A binder to this site on a bacterial phytanoyl-CoA dioxygenase family protein had to cover a largely helical surface where nonpolar side chains lie among histidines and charged groups. The chemical problem was to bury the former without stranding polar groups away from water. All structures and effects on binding described here came from computational prediction, not from laboratory tests.

Target sequence: MEQLDDPNKLLKEHISEFKTQGFTVFPKTFDETWMQRAREIFEETVNRIPYQEDTPPTNLINLIEHVPHHTLQAITVPKILDFAEAIIGPYVQLESITYRRIPSITKAEAAKQSKGGYHRDMFAFFPDDDVYHRPLLFNAIVYLQDLTDETGPLRVIPGSHMQALSIPRENTTTYPEEKIIYLKSGDVVMFHCSMLHAGSPNISGKPRYIYIITYNHSWLKYRGNYNGPNAQTIIEFARKEKNRRLLRLLGEDDLLFNRANSGYQLPDEQMWKRWIDEDRQYMEAHS

Starting sequence of the 65-residue, two-helix minibinder: DDDDDDDDDDDDLKRQLAYAEFQLKLFKYLDKKGNGDEFGDEAEEFFEELKEILEELEKRLEEEN

Folding the sequences together gives this model.
Amino acid sequence: MEQLDDPNKLLKEHISEFKTQGFTVFPKTFDETWMQRAREIFEETVNRIPYQEDTPPTNLINLIEHVPHHTLQAITVPKILDFAEAIIGPYVQLESITYRRIPSITKAEAAKQSKGGYHRDMFAFFPDDDVYHRPLLFNAIVYLQDLTDETGPLRVIPGSHMQALSIPRENTTTYPEEKIIYLKSGDVVMFHCSMLHAGSPNISGKPRYIYIITYNHSWLKYRGNYNGPNAQTIIEFARKEKNRRLLRLLGEDDLLFNRANSGYQLPDEQMWKRWIDEDRQYMEAHS
Amino acid sequence: DDDDDDDDDDDDLKRQLAYAEFQLKLFKYLDKKGNGDEFGDEAEEFFEELKEILEELEKRLEEEN
Repeated sequence: MEQLDDPNKLLKEHISEFKTQGFTVFPKTFDETWMQRAREIFEETVNRIPYQEDTPPTNLINLIEHVPHHTLQAITVPKILDFAEAIIGPYVQLESITYRRIPSITKAEAAKQSKGGYHRDMFAFFPDDDVYHRPLLFNAIVYLQDLTDETGPLRVIPGSHMQALSIPRENTTTYPEEKIIYLKSGDVVMFHCSMLHAGSPNISGKPRYIYIITYNHSWLKYRGNYNGPNAQTIIEFARKEKNRRLLRLLGEDDLLFNRANSGYQLPDEQMWKRWIDEDRQYMEAHS
Repeated sequence: DDDDDDDDDDDDLKRQLAYAEFQLKLFKYLDKKGNGDEFGDEAEEFFEELKEILEELEKRLEEEN
């Protein structure tokens, strides 16, 4: 079958893979120059934020206000937004973006951890066997270094977004269907909120850096903060340029009510294509 | 339709150029609004990176012809 990091894989194939397996990989989405800068940004930003504990924060939020240009590059990748529109329709909203640093632990410490640790994402519904449900949200995760056995690869249970699998409280259950995902730096993995997944320990001796980018529907709440001066400047620009995709991404879906009852009249593919084409034409006519 | 070699590559390049041009315009708008005294160096690095990307993509297109 096709490799997860095949750079020539068509968008249609990514959509099919996501629906059947619960995840797909976009290879070479970010180049090494961008990735090197991204790793530096975490440490620079943390050093500017006052904190009172002995340990600096391991999570950064509010990235639009801290590093707006860099954050825009991460959240507006055209092929990722095209993918999002195919999965959840023209209602794509940035639910949140979080930048995480995962410290390294020793091999002995890692050996004490159980092999379980599987979870579904927050707000996921419990799946029905053999039934695909449109996700309430999905993640696009950027790993800023190669995922190897040392840096701690992603573990997934393919198809588990359509399997009614329970997770016992001890969370030590292992699954023979487990697949270990070895991503290259600059790849992006997208996965369904109901797919079972787990991290692995980082024993590389270096920090592991991750952007976690979450997209949901524009009629749902979001955890992002778009009230700051940089976010408001981006929104102002998007309105001036008639960029409905960017407005919607930042919580400003002016057409949601006008489109609310039209979806039952035609299949999703036809209605979504119409609205996506309208939004593109609206922007192009302004130019 | 089943031929997705040169035409698909050309469309992908056009989308990358359009994306870079929009981002550059937005970058300048953010900078103009005075939001970047903490992020001034970030803005310049972003612009330089976009120029490098555009130059490399245009070079690769010319070499194909």

Each mutant was built on and compared with the reference, the best design up to that point. Substitutions were always in the binder.

## Mutant 1

Tyr19→Asn + Ala43→Gly altered a first-helix ring resting on target Thr76 and Pro78 and a second-helix residue grazing target His69. Predicted binding came out about equal, and the reference was kept. Asn19 retained only Pro78, and Gly43 had no stable contact, suggesting that neither original side chain was essential.

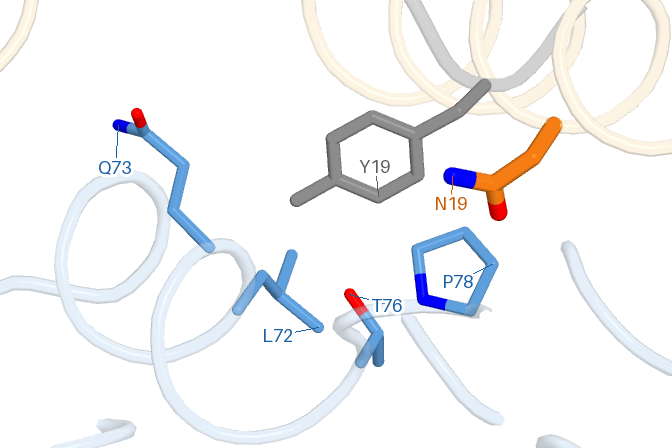
Tyr19→Asn near target Thr76 and Pro78, with the old side chain gray, the new one orange and target residues blue. These views use one predicted model apiece and draw its polar contacts as dashes; the discussion ignores those that don't recur across predictions.

## Mutant 2

In Phe39→Leu + Glu49→Tyr, the original loop phenylalanine lay against target His66 and Val67, and the second-helix glutamate brushed target Thr33. In silico, the pair raised affinity, and the mutant became the reference. Leu39 packed against target His69, and Tyr49 hydrogen-bonded to target Asp31. Either contact may have helped.

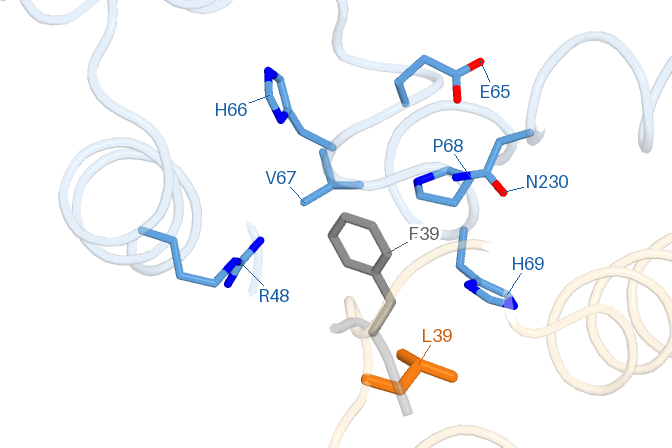
Phe39→Leu beside target His66, Val67 and His69.

## Mutant 3

Arg15→Tyr + Asp31→Gln + Leu39→Asn changed two residues that grazed target Asp82 and His69, respectively, and the leucine packed on His69. Binding was expected to be far weaker than for the reference. No reliable pose emerged. Losing a positive charge near Asp82, or making the loop contact polar, could have been responsible.

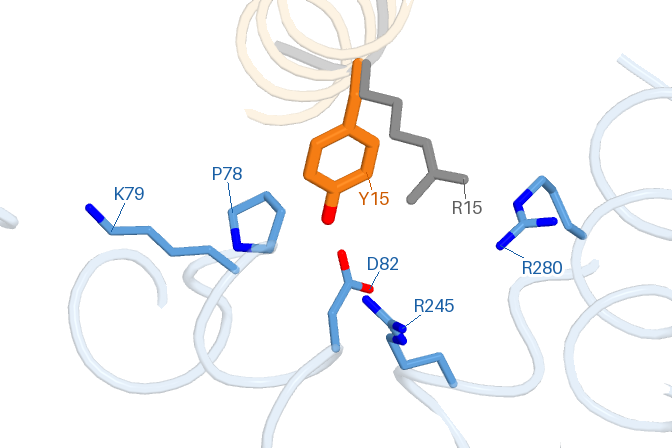
Arg15→Tyr laid onto the earlier design's pose, near target Lys79 and Asp82.

## Mutant 4

Gln16→Asp + Phe27→Tyr replaced a residue without stable contacts and a first-helix ring that met target His69, Leu72 and Gln73. The result was a predicted loss of affinity, with no dependable pose. The added hydroxyl may have been hard to accommodate, although aspartate could also have destabilized the helix.

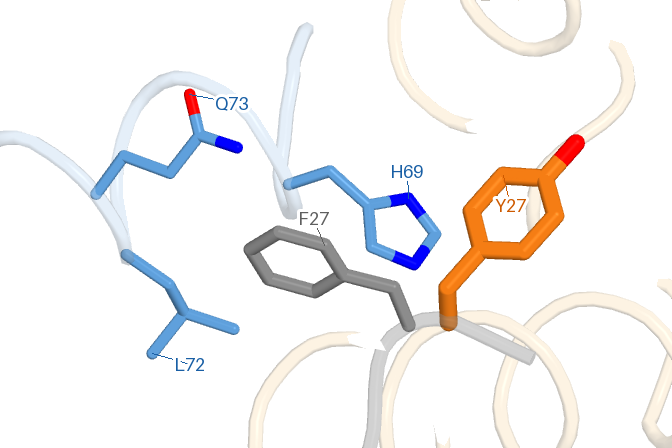
Phe27→Tyr among target His69, Leu72 and Gln73.

## Mutant 5

Tyr19→Asn + Tyr29→Phe + Leu30→Met lay along the first helix. On the target, Tyr19 contacted Thr76 and Pro78; Tyr29 covered Thr233, Glu236 and Phe237, hydrogen-bonding to Glu236; and Leu30 touched His69, Thr233 and Ile234.

The model classed the mutant as affinity-enhancing, and it became the reference. In a shifted pose, Asn19 kept the hydrogen bonds to Thr76, while Phe29 kept its packing without the hydrogen bond. Met30 gave up Thr233 but reached target Pro68 and Asn230, so its flexible chain may have fitted better, though its effect was not isolated.

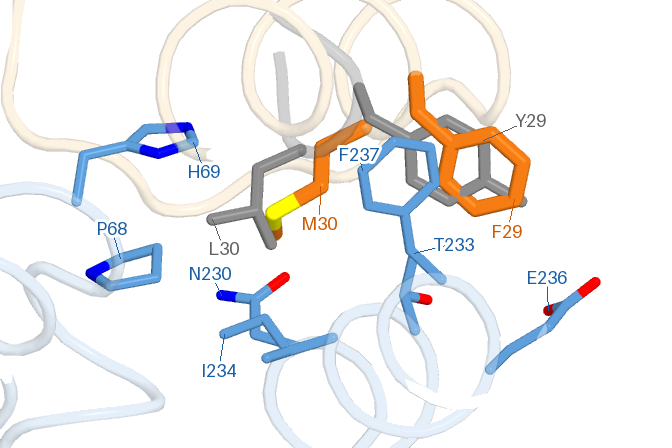
Leu30→Met and Tyr29→Phe near target Pro68, His69, Thr233 and Phe237.

## Mutant 6

Phe22→Met + Phe46→Ala removed one ring from each helix. Phe22 had contacted target Phe237, Ala238, Glu241, Asn243 and Leu246, and Phe46 target His69 and Gln73. Modelled binding came out stronger, and both substitutions were carried forward. Met22 retained only Phe237 and Ala46 only His69, while binder Tyr49 gained Gln73. The reduced contacts did not explain the gain, though less bulk may have let the helices settle.

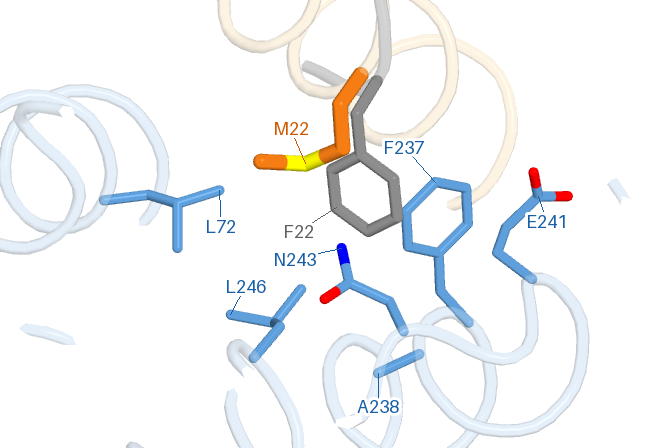
Phe22→Met near target Phe237, Glu241 and Leu246.

## Mutant 7

Leu26→Tyr + Phe27→Ala + Met30→Leu altered the middle of the first helix. Leu26 had packed against target Leu72, Ile234 and Phe237, Phe27 against His69, and Met30 against Pro68, His69 and Asn230. In silico, the combination lowered affinity. Tyr26 added His69, but Ala27 scarcely reached it, and Leu30 touched only target Thr233. Binder Asn19 and Asn35 also lost hydrogen bonds. Thinner coverage around Pro68 and His69 was a plausible cause.

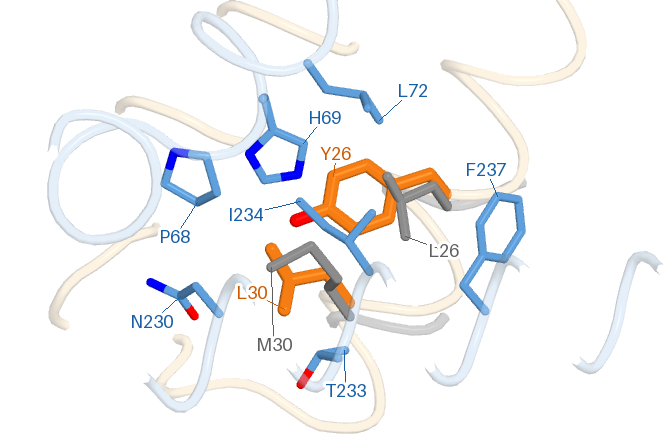
Leu26→Tyr and Met30→Leu amid target Pro68, His69, Leu72 and Phe237.

## Mutant 8

Phe27→His + Glu42→Asp changed two partners of target His69. Glu42, in the second helix, also touched target Val67 and hydrogen-bonded to the backbone of His69 and His70. Binding was expected to be on par with the reference, which stayed in place. Both replacements kept these contacts, suggesting that a similarly sized ring and a shorter carboxylate could serve.

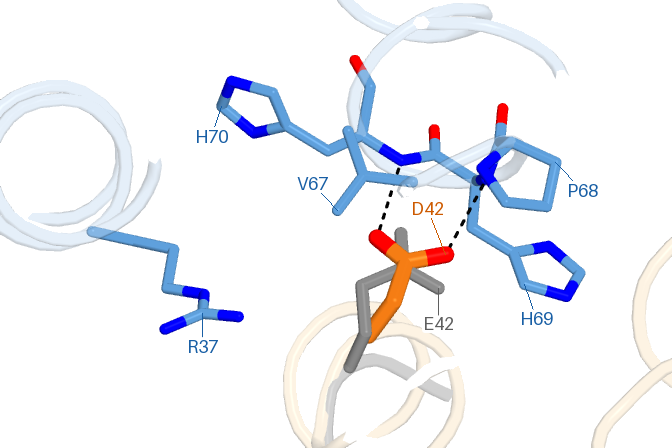
Glu42→Asp beside target Val67, His69 and His70.

## Mutant 9

Gln16→Trp + Glu48→Trp replaced a residue grazing target Pro78 and one with no stable contact. Predicted affinity fell. Trp16 packed against Pro78, whereas Trp48 found no partner. The contacts offered no clear explanation, although leaving a large ring exposed may have been costly.

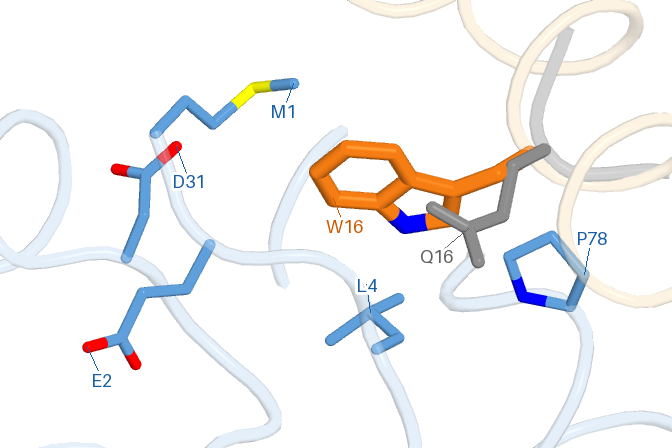
Gln16→Trp near target Pro78.

## Mutant 10

Lys33→Ile + Glu42→Pro + Ala46→Met changed a lysine salt-bridged to target Glu236, the glutamate bonded to the target backbone, and the alanine against target His69. The prediction marked this mutant as strongly affinity-lowering and gave no trustworthy pose. Isoleucine and proline could not reproduce those polar interactions, and proline may also have distorted the second helix.

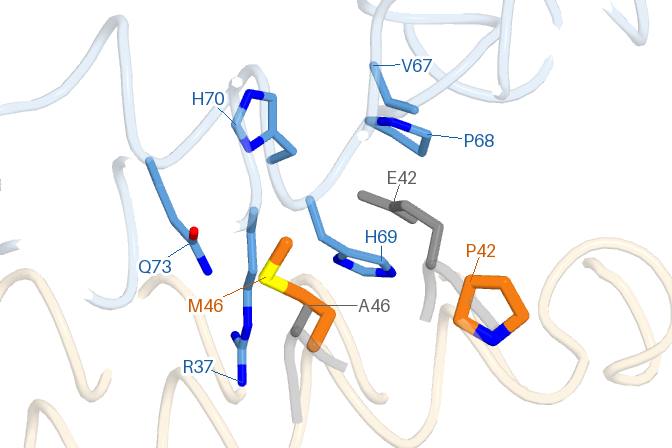
Glu42→Pro and Ala46→Met laid onto the earlier design's pose, near target His69, His70 and Gln73.

## Mutant 11

In Asp12→Trp + Leu26→Glu + Glu45→Tyr, the original residues grazed target Lys79, occupied the Leu72/Ile234/Phe237 patch and lay against target Arg37, respectively. Computed binding came out far weaker, and the pose was uncertain. A carboxylate in the nonpolar patch was a likely liability, though the other substitutions may have contributed.

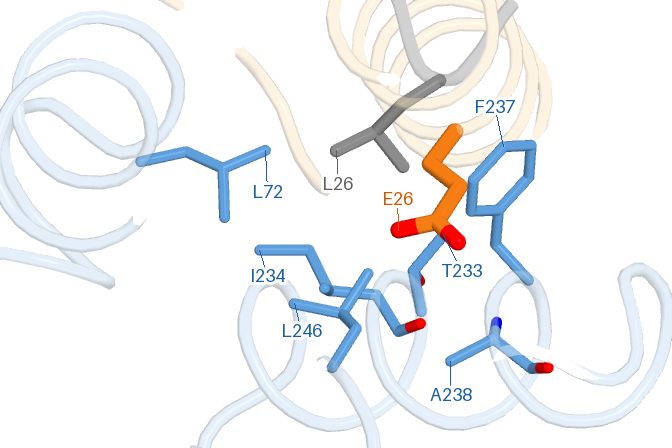
Leu26→Glu laid onto the earlier design's pose, among target Leu72, Ile234 and Phe237.

## Mutant 12

Asp8→Glu + Gln23→Leu + Glu38→Val involved two residues without stable contacts and Gln23, which touched target Gln73 and hydrogen-bonded to Thr76. In silico, the set raised affinity, and it became the reference.

Glu8 reached target Leu10 and Leu11, hydrogen-bonding to the latter's backbone, while Leu23 kept only Gln73. In the loop, Val38 packed against target Arg48, Ile49 and His66 and formed a backbone-to-backbone hydrogen bond with His66. Extending the interface at these two places probably outweighed the lost bond to Thr76.

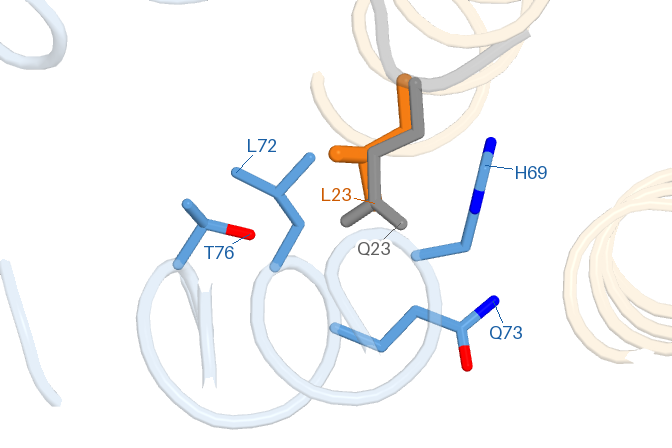
Gln23→Leu near target Gln73 and Thr76.

## Mutant 13

Asn19→Leu + Leu26→Phe + Glu42→Ser altered the hydrogen-bond partner of target Thr76, the leucine in the nonpolar patch, and the carboxylate at target His69 and His70. Much weaker binding was expected than for the reference, and no pose could be assigned reliably. Two polar anchors were probably compromised. Crowding at position 26 was less certain, since tyrosine had been accommodated there in another background.

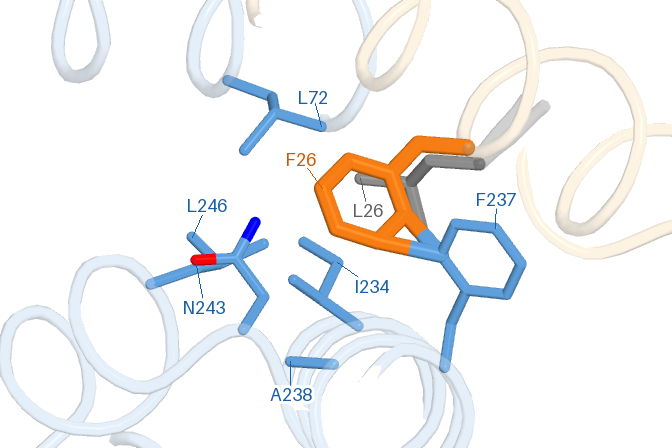
Leu26→Phe among target Leu72, Ile234 and Phe237.

## Mutant 14

Leu26→Val + Phe29→Thr + Met30→His again changed the patch leucine, together with the ring spanning target Thr233, Glu236, Phe237 and Lys240 and the methionine against target Pro68, His69 and Leu72. A large loss of affinity was predicted, with no credible pose. Shorter or more polar side chains probably covered this surface poorly, and β-branched valine and threonine may have weakened the helix.

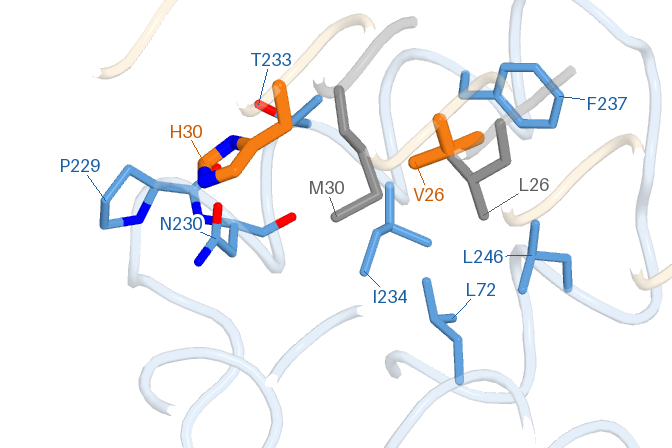
Leu26→Val and Met30→His laid onto the earlier design's pose, near target Leu72, Ile234 and Phe237.

## The resulting design

Mutant 12 was the best overall, combining the substitutions of mutants 2, 5, 6 and 12. Its predicted binding was far stronger than that of the starting design, and its interface was modelled with confidence.

Final sequence: DDDDDDDEDDDDLKRQLANAEMLLKLFKFMDKKGNGDVLGDEAEEAFEYLKEILEELEKRLEEEN

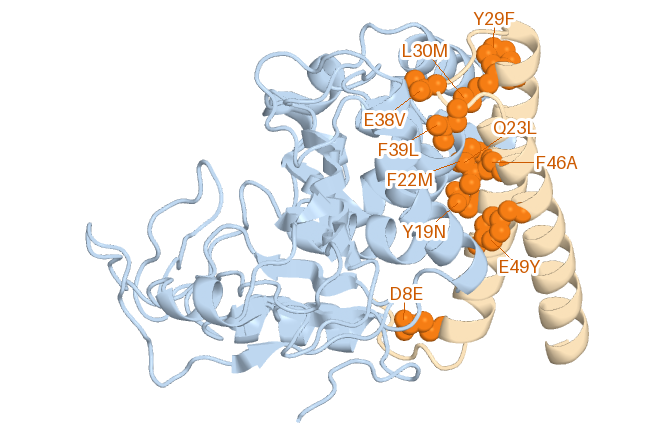
The whole final complex, with the target pale blue, the binder pale orange and side chains differing from the start as orange spheres.

The predictions favored a nonpolar first-helix face, with binder Leu26 against target Leu72, Ile234 and Phe237. Around it, Met22 and Phe29 covered Phe237, while Met30 and a ring at position 27 (Phe or His) covered His69. Aliphatic loop residues at 38 and 39, a small residue at 46 and Tyr49 extended the contact.

The favored designs also carried an acid at position 42 for the backbone of target His69 and His70, and a hydrogen-bonding residue at 19 for target Thr76. Binder Arg15, Lys25, Lys33 and Glu45 paired with target Asp82, Glu241, Glu236 and Arg37, respectively.

The predictions disfavored combinations that replaced Leu26, removed the acid at 42, made position 39 polar or added tryptophans at the periphery. Because every mutant carried several substitutions, these preferences remained inferences about individual positions.